# Nanobody design against an HxlR-type protein

The target was an HTH hxlR-type domain-containing protein from Bacteroidota.

Target sequence: MRHTYHDIECCAAKVALDQISGKWKPIIIFHLSAGPRRFSELWREIPRVSKKVMLEQLRQLEAATLVERTVHNGFPPEVTYHLSGKGQQLAPILQQLEQWALTHIEGVVQIS

Starting nanobody, numbered sequentially along the chain: EVQLVESGGGLVQAGGSLRLSCAASGSISSIYSMGWYRQAPGKQRVVVASITSLGIKFYSNSVKGRFTISRDNAKNTVYLQMNSLKPEDTAVYYCWLLSSSGQVYWGQGTQVTVSS

Computed backbone of the complex, before any changes:
């Protein structure tokens, strides 16, 4: 029985979960599901995350093509974060995971 | 270029209802989502509700159960039905639209005032 992994198949669900794993990524996606945000607005809504950590998390979500930055060309110019099309398709799946947890796991509270 | 026009605001007694509309015009190839923010005097703007191109709706906890967002695809219009209004709902309500190109457009806002 040596280092053969032939019986272990790559699970697409695990690949998807890896894209959003960690403490902050699901929370950021949930907040951005409600619409675009400036950084300061998003940061105010998630009070326990440091500014540095949130910037890092946003960069990782951008690299995964789940979040995008947009420069609004109005007056004054505005930079906002929002879900990409891919992120918008993922967000309802996360909502169902949240609903499952609210139903089946004691002590879970809904994030406002 | 896309323009958003809000309507339906006004003065209403507590417990009453209003229906806001936001019509999008101009060159709109496709829409990711539309929604509403509000800003009360002296406060920062906050999310109210949104609806995606897939029809998925999101509500802030302060309006959940009282407000309903909907859209009319043929008219590129989003609606916000506001029931059981409270003085705390008094604000300027802004419509927004996120296009598939990643552009965010904002309306000019419509005043909602709820008297006690």
């Amino acid at each position: 029985m040596r280092h053969t992994y032939h019986d272990i198949e790559c699970c697409a669900a695990k690949v998807a979960l890896d894209q959003i794993s960690g403490k902050w990524k699901p929370i950021i996606i949930f907040h951005l599901s409600a619409g675009p945000r400036r950084f300061s607005e998003l940061w105010r809504e998630i009070p326990r995350v440091s500014k540095k950590v949130m910037l890092e998390q946003l960069r990782q979500l951008e690299a995964a093509t789940l979040v995008e930055r947009t420069v609004h060309n109005g007056f004054p110019p505005e930079v906002t974060y929002h879900l990409s099309g891919k992120g918008q398709q993922l967000a309802p799946i996360l909502q169902q995971l949240e609903q499952w947890a609210l139903t089946h796991i004691e002590g879970v509270v809904q994030i406002s | 270029e896309v323009q958003l026009v809000e309507s339906g605001g006004g003065l209403v007694q507590a417990g009453g209802s209003l229906r806001l509309s936001c019509a999008a015009s101009g060159s709109i190839s496709s829409i990711y989502s539309m929604g509403w923010y509000r800003q009360a005097p002296g406060k920062q703007r906050v999310v109210v509700a949104s609806i995606t191109s897939l029809g998925i709706k999101f509500y802030s906890n302060s309006v959940k159960g009282r407000f309903t967002i909907s859209r009319d695809n043929a008219k590129n219009t989003v609606y916000l039905q506001m029931n059981s209004l409270k003085p705390e709902d008094t604000a300027v309500y802004y419509c927004w639209l996120l296009s598939s190109s990643g552009q965010v457009y904002w309306g000019q806002g419509t005043q909602v005032t709820v008297s006690s």

All structures and binding outcomes here were predicted by computation, and none was measured in an assay.

## 1. Binder Ser33 and Gly102

With arginine in place of Ser33 (CDR1) and isoleucine in place of Gly102 (CDR3), the nanobody ranked lower. Ser33 had grazed target Gln88, and the Gly102 backbone had hydrogen-bonded to target Thr70. The variant could not be placed reliably, and neither mutation could be blamed alone. Both were dropped.

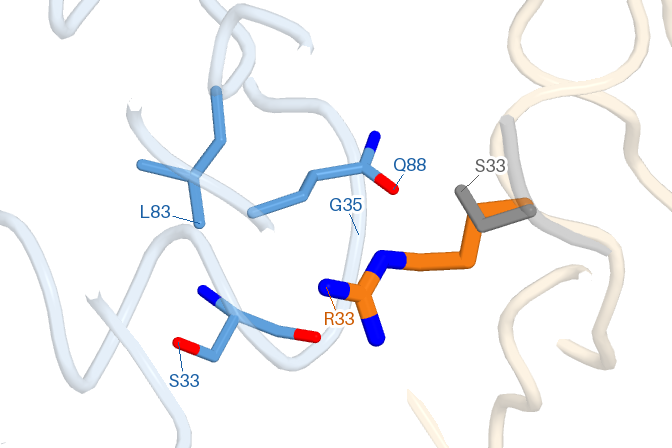
Arginine (orange) in place of binder Ser33 (gray), overlaid on the earlier pose, with target Ser33, Gly35, Leu83 and Gln88 (blue). Dashes in these pictures mark polar contacts in a single prediction; the text counts only contacts that most of the models share.

## 2. Binder Val104

Threonine in place of Val104 in CDR3 was predicted to bind worse and was discarded. Valine had rested against target Pro36. No dependable structure emerged, but trading a methyl for a hydroxyl plausibly suited that nonpolar ring poorly.

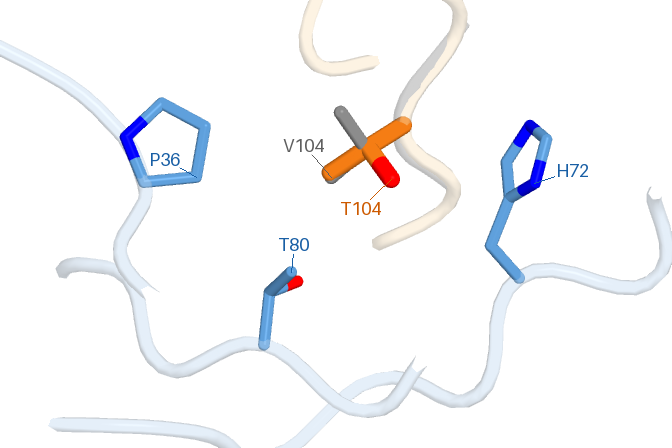
Threonine in place of Val104, overlaid on the earlier pose, with target Pro36, His72 and Thr80.

## 3. Binder Ser33

Glutamine in place of Ser33 strengthened the modelled interaction and entered the working design. Where serine had only brushed target Gln88, the longer amide reached the backbone of the target's own Ser33. That hydrogen bond apparently outweighed the loss of one between binder Tyr37 and target Arg37. Binder Ser50 also switched its backbone partner from target Ser33 to Ala34.

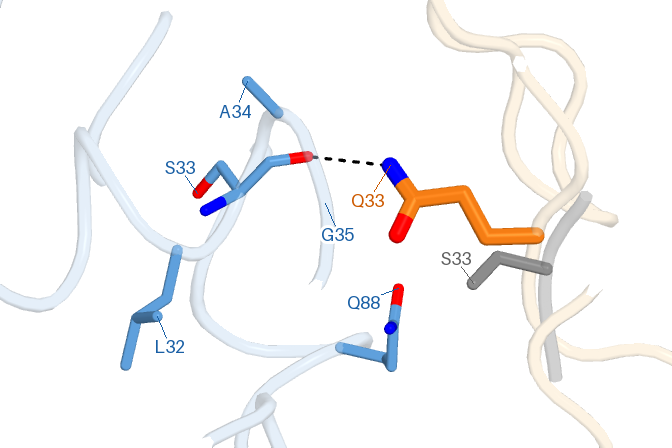
Glutamine in place of binder Ser33, with target Ser33, Ala34 and Gln88.

## 4. Binder Tyr32

Tryptophan in place of Tyr32 in CDR1 left the ranking about level, so tyrosine stayed. Both rings lay against target Ser84, Gly85 and Gln88. Tyrosine's hydrogen bond to the Gly85 backbone disappeared, as did contact between binder Trp96 and target Ala34, at little apparent cost.

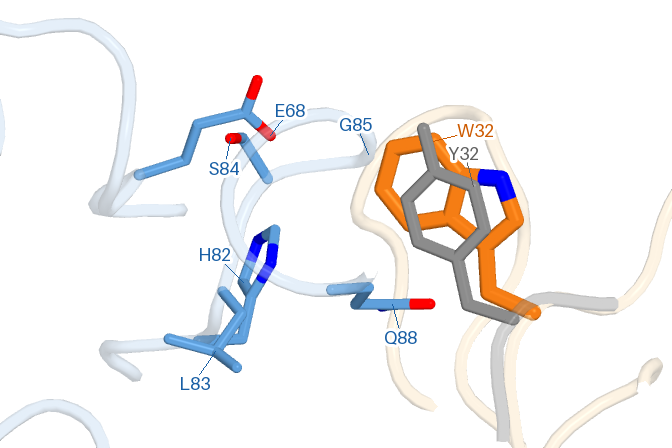
Tryptophan in place of Tyr32, with target Ser84, Gly85 and Gln88.

## 5. Binder Ser50

Glycine in place of Ser50 in CDR2 was expected to reduce affinity sharply and was rejected. Serine had hydrogen-bonded to the backbone of target Ala34. Losing the hydroxyl or loosening the chain may have been responsible, though the variant's pose was too uncertain to tell.

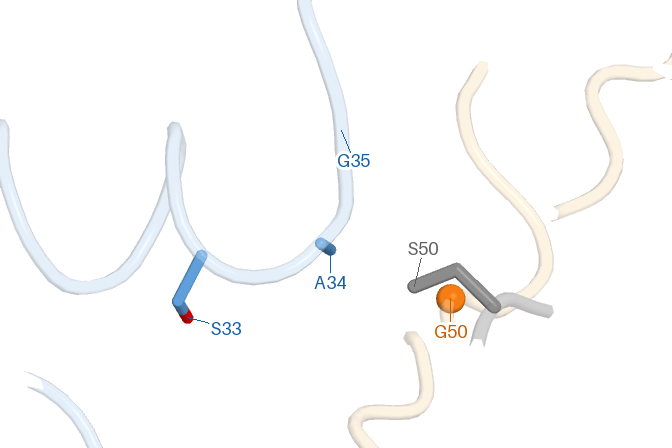
Glycine in place of Ser50, with target Ser33, Ala34 and Gly35.

## 6. Binder Tyr32

Predicted binding hardly moved with phenylalanine in place of Tyr32, which was not kept. The ring still covered target Ser84, Gly85 and Gln88, without the bond to Gly85. Binder Asn61 gained a hydrogen bond to target Ser112, while binder Trp96 lost contact with target Ala34. The tyrosine hydroxyl again looked dispensable.

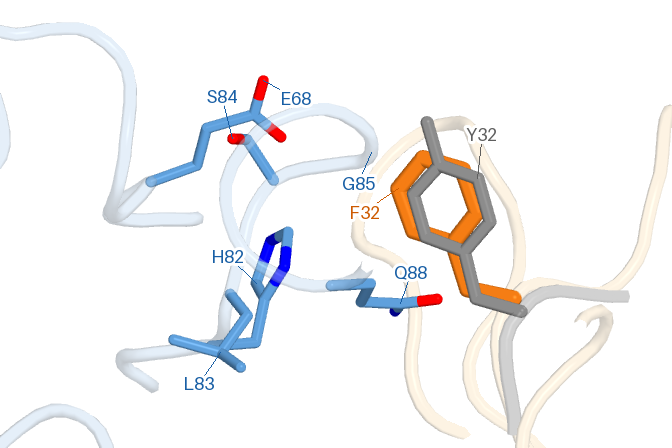
Phenylalanine in place of Tyr32, with target Ser84, Gly85 and Gln88.

## 7. Binder Thr52 and Ile56

Asparagine in place of Thr52 and phenylalanine in place of Ile56, both in CDR2, were together predicted to bind better and joined the working design. Threonine had scarcely reached target Gln88, whereas asparagine hydrogen-bonded to both its backbone and its side chain. The broader phenylalanine extended isoleucine's packing from target Pro92 to Ala91 and Gln95 as well.

Binder Leu54 also met target Gln89, while binder Gln44 lost its hydrogen bond to target Arg44. A closer fit along the helix carrying Gln88 probably explained the gain, but this step did not separate the two mutations.

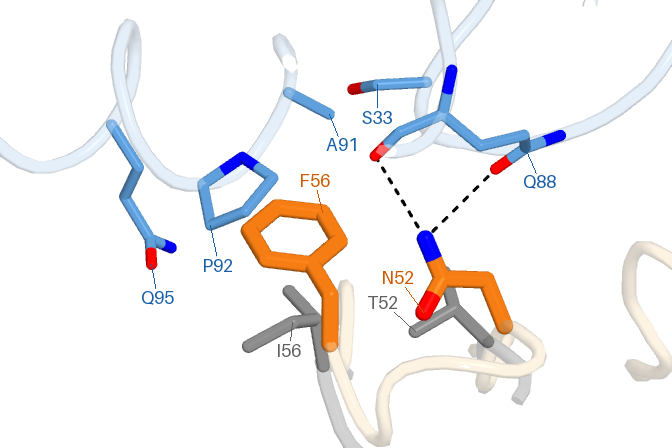
Asparagine in place of Thr52 and phenylalanine in place of Ile56, with target Gln88, Ala91, Pro92 and Gln95.

## 8. Binder Tyr32

Leucine in place of Tyr32 ranked about the same and was not adopted. Tyrosine had packed against target Ser84 and Gly85 and bonded to the latter's backbone, while leucine only skimmed these residues and Leu83. Even the aromatic ring therefore seemed to contribute little.

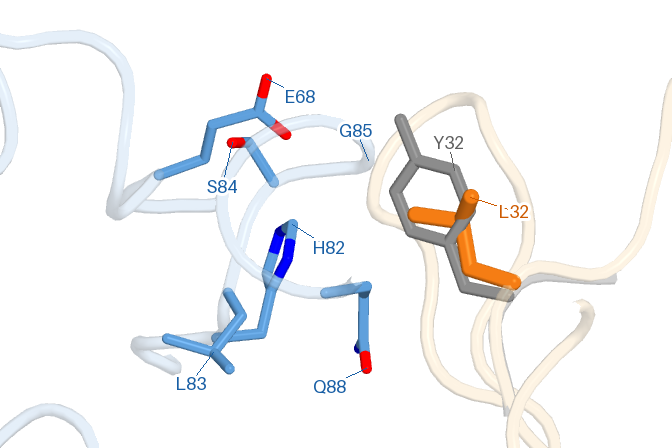
Leucine in place of Tyr32, with target Leu83, Ser84 and Gly85.

## 9. Binder Gly102

The modelled interaction became much weaker with histidine in place of Gly102, so glycine remained. Glycine had lightly touched target Thr70, His72, Thr80 and His82. Histidine packed against and hydrogen-bonded to target Glu68, and its backbone bonded to Thr70.

However, binder Tyr32 and Asn52 lost their bonds to the backbones of target Gly85 and Gln88, and binder Phe56 left target Ala91. Added bulk may have shifted the nanobody, buying local contacts at the expense of distant ones.

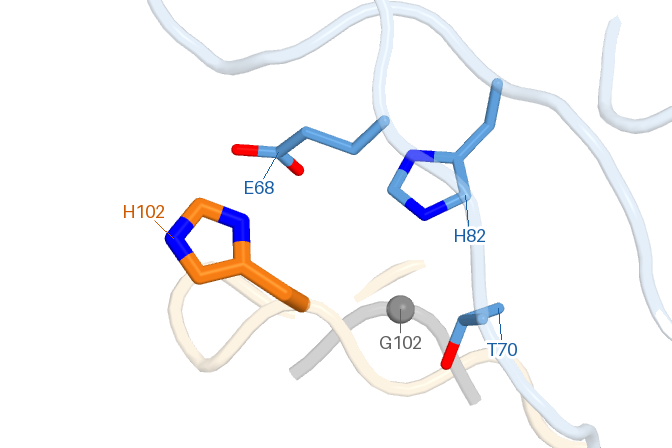
Histidine in place of Gly102, with target Glu68, Thr70 and His82.

## 10. Binder Phe58

Tyrosine in place of Phe58 in CDR2 left expected affinity essentially unchanged and was not carried forward. Either ring sat against target Ala34. Binder Gln44 recovered its hydrogen bond to target Arg44 without evident benefit.

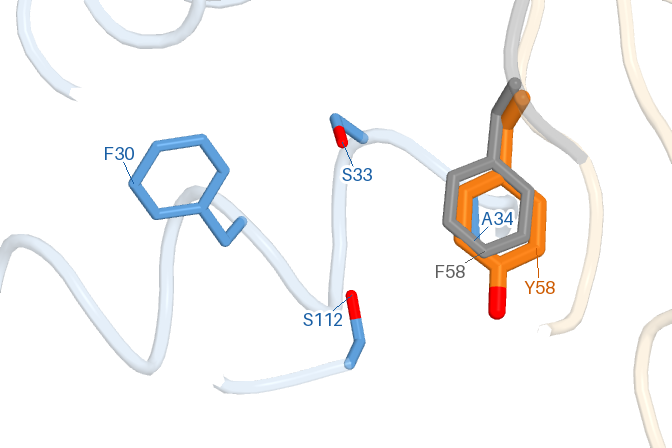
Tyrosine in place of Phe58, with target Phe30, Ser33, Ala34 and Ser112.

## 11. Binder Ser50 and Gly102

A variant with alanine in place of Ser50 and glutamine in place of Gly102 ranked far lower and was set aside. It yielded no trustworthy pose. Alanine lacked the hydroxyl for bonding to target Ala34, and glutamine added bulk near target Thr70, so either mutation could have done the damage.

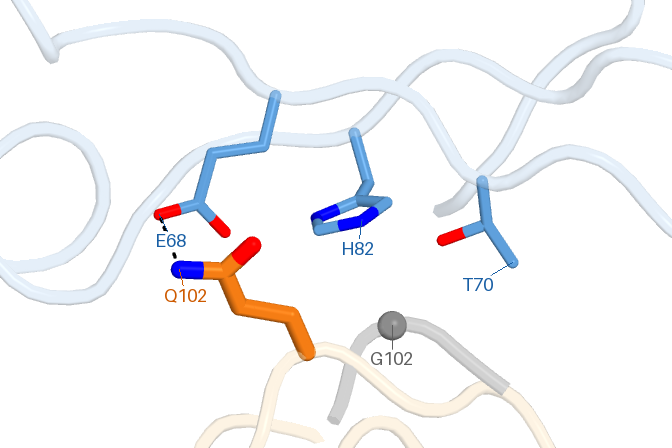
Glutamine in place of Gly102, with target Glu68, Thr70 and His82.

## 12. Binder Phe58 and Gly102

Tyrosine in place of Phe58, paired with asparagine in place of Gly102, was predicted to bind worse, and neither was retained. Tyrosine kept the contact with target Ala34. Asparagine bonded to target Glu68 and, through its backbone, Thr70, and leaned on His82. As in step 9, binder Tyr32 lost its bond to target Gly85 and binder Phe56 left target Ala91. Since tyrosine alone had been neutral, asparagine was the likelier cause.

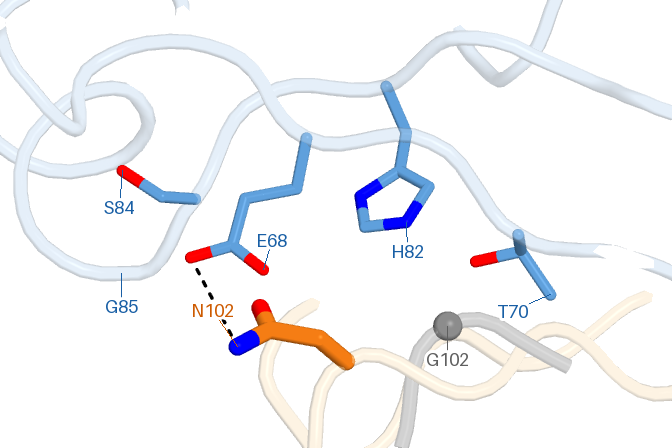
Asparagine in place of Gly102, with target Glu68, Thr70 and His82.

## 13. Binder Gln33

Tyrosine in place of Gln33 greatly weakened the modelled interaction, so glutamine stayed. Tyrosine preserved the bond to the target Ser33 backbone and added packing against that residue and Gln88. Yet binder Asn52 lost both bonds to target Gln88, and binder Val104 lost contact with target His72. The ring probably crowded a polar site that slimmer glutamine fitted.

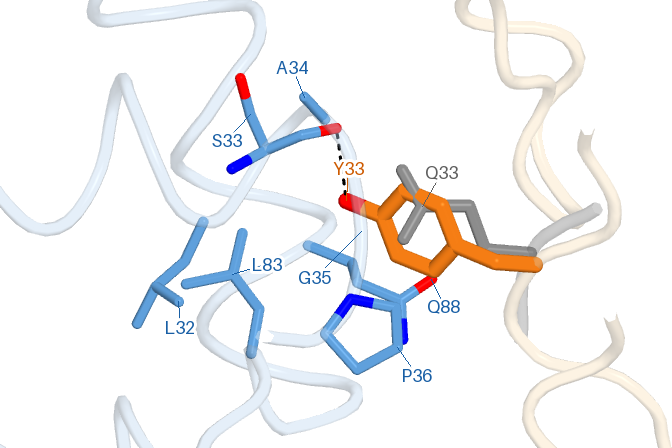
Tyrosine in place of binder Gln33, with target Ser33, Leu83 and Gln88.

## 14. Binder Leu54

Tyrosine in place of Leu54 in CDR2 was expected to enhance affinity and became part of the working design. Leucine had packed only against target Gln89, while tyrosine covered Gln88 too, its flat ring plausibly suiting the two glutamines. Binder Phe56 also gained contact with target Ser33, and the backbone of binder Lys57 hydrogen-bonded to target Gln95.

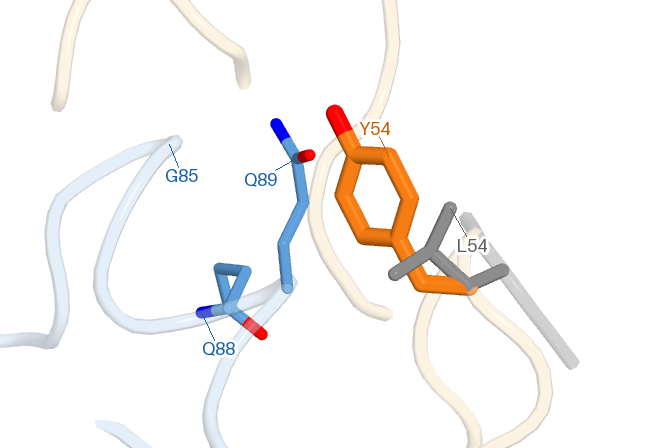
Tyrosine in place of Leu54, with target Gly85, Gln88 and Gln89.

## 15. Binder Phe58

Tyrosine in place of Phe58, now alongside Tyr54, again ranked about level and was left out. Packing against target Ala34 persisted, and the added hydroxyl found no partner on the target.

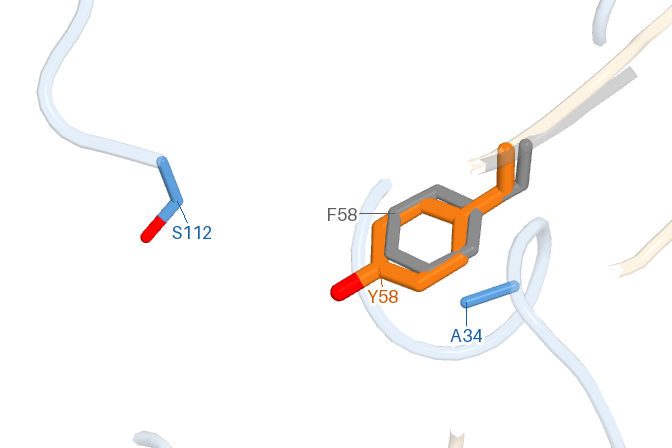
Tyrosine in place of Phe58, with target Ala34 and Ser112.

## 16. Binder Phe58

With isoleucine in place of Phe58, the nanobody was predicted to bind far worse, so phenylalanine was kept. Isoleucine touched target Ser33 as well as Ala34, and binder Tyr54 gained a hydrogen bond to target Gln89. However, binder Lys57 lost its bond to target Gln95, and binder Asn61 its packing against target Ser112. An aromatic ring may have supported this edge as a branched side chain could not.

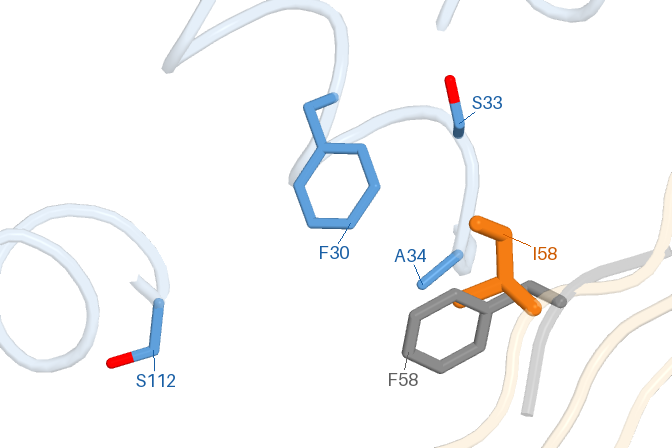
Isoleucine in place of Phe58, with target Phe30, Ser33, Ala34 and Ser112.

## The final design and what the target favored

The best design, from step 14, carried Gln33, Asn52, Tyr54 and Phe56. It ranked far higher than the start, with moderate confidence in its predicted interface.

Final sequence: EVQLVESGGGLVQAGGSLRLSCAASGSISSIYQMGWYRQAPGKQRVVVASINSYGFKFYSNSVKGRFTISRDNAKNTVYLQMNSLKPEDTAVYYCWLLSSSGQVYWGQGTQVTVSS

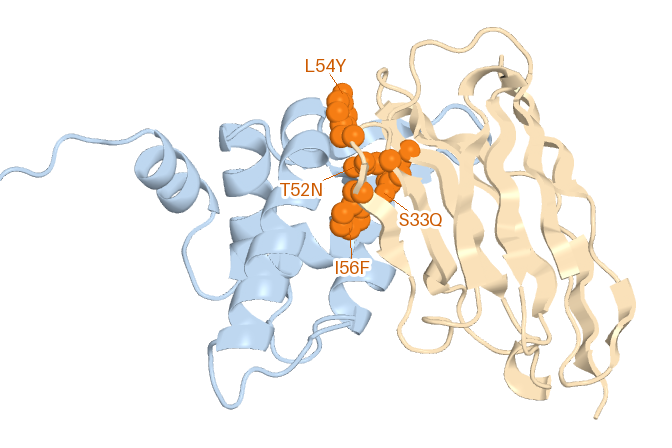
The final complex, with the target pale blue, the binder pale orange and the mutated side chains as orange spheres.

The predictions favored amides and aromatics around target Ser33 and the helix face from Gln88 to Gln95. On the binder, this meant glutamine at 33 and asparagine at 52 for hydrogen bonds, and tyrosine at 54 and phenylalanine at 56 for packing, although 52 and 56 were tested only together. Facing target Ala34 and Pro36, they favored serine at 50, either phenylalanine or tyrosine at 58, and nonpolar valine at 104. Binder position 32 tolerated all three replacements.

Untested contacts included salt bridges from binder Arg45 to target Glu41 and Glu78, and packing by binder Trp96 and Leu98 against target Pro36 and His82, respectively.

The predictions argued against tyrosine at binder position 33, loss of the hydroxyl at 50, isoleucine at 58 and threonine at 104. They also favored keeping Gly102: every variant with a side chain there ranked lower, even when it made new hydrogen bonds, though only histidine was tried alone.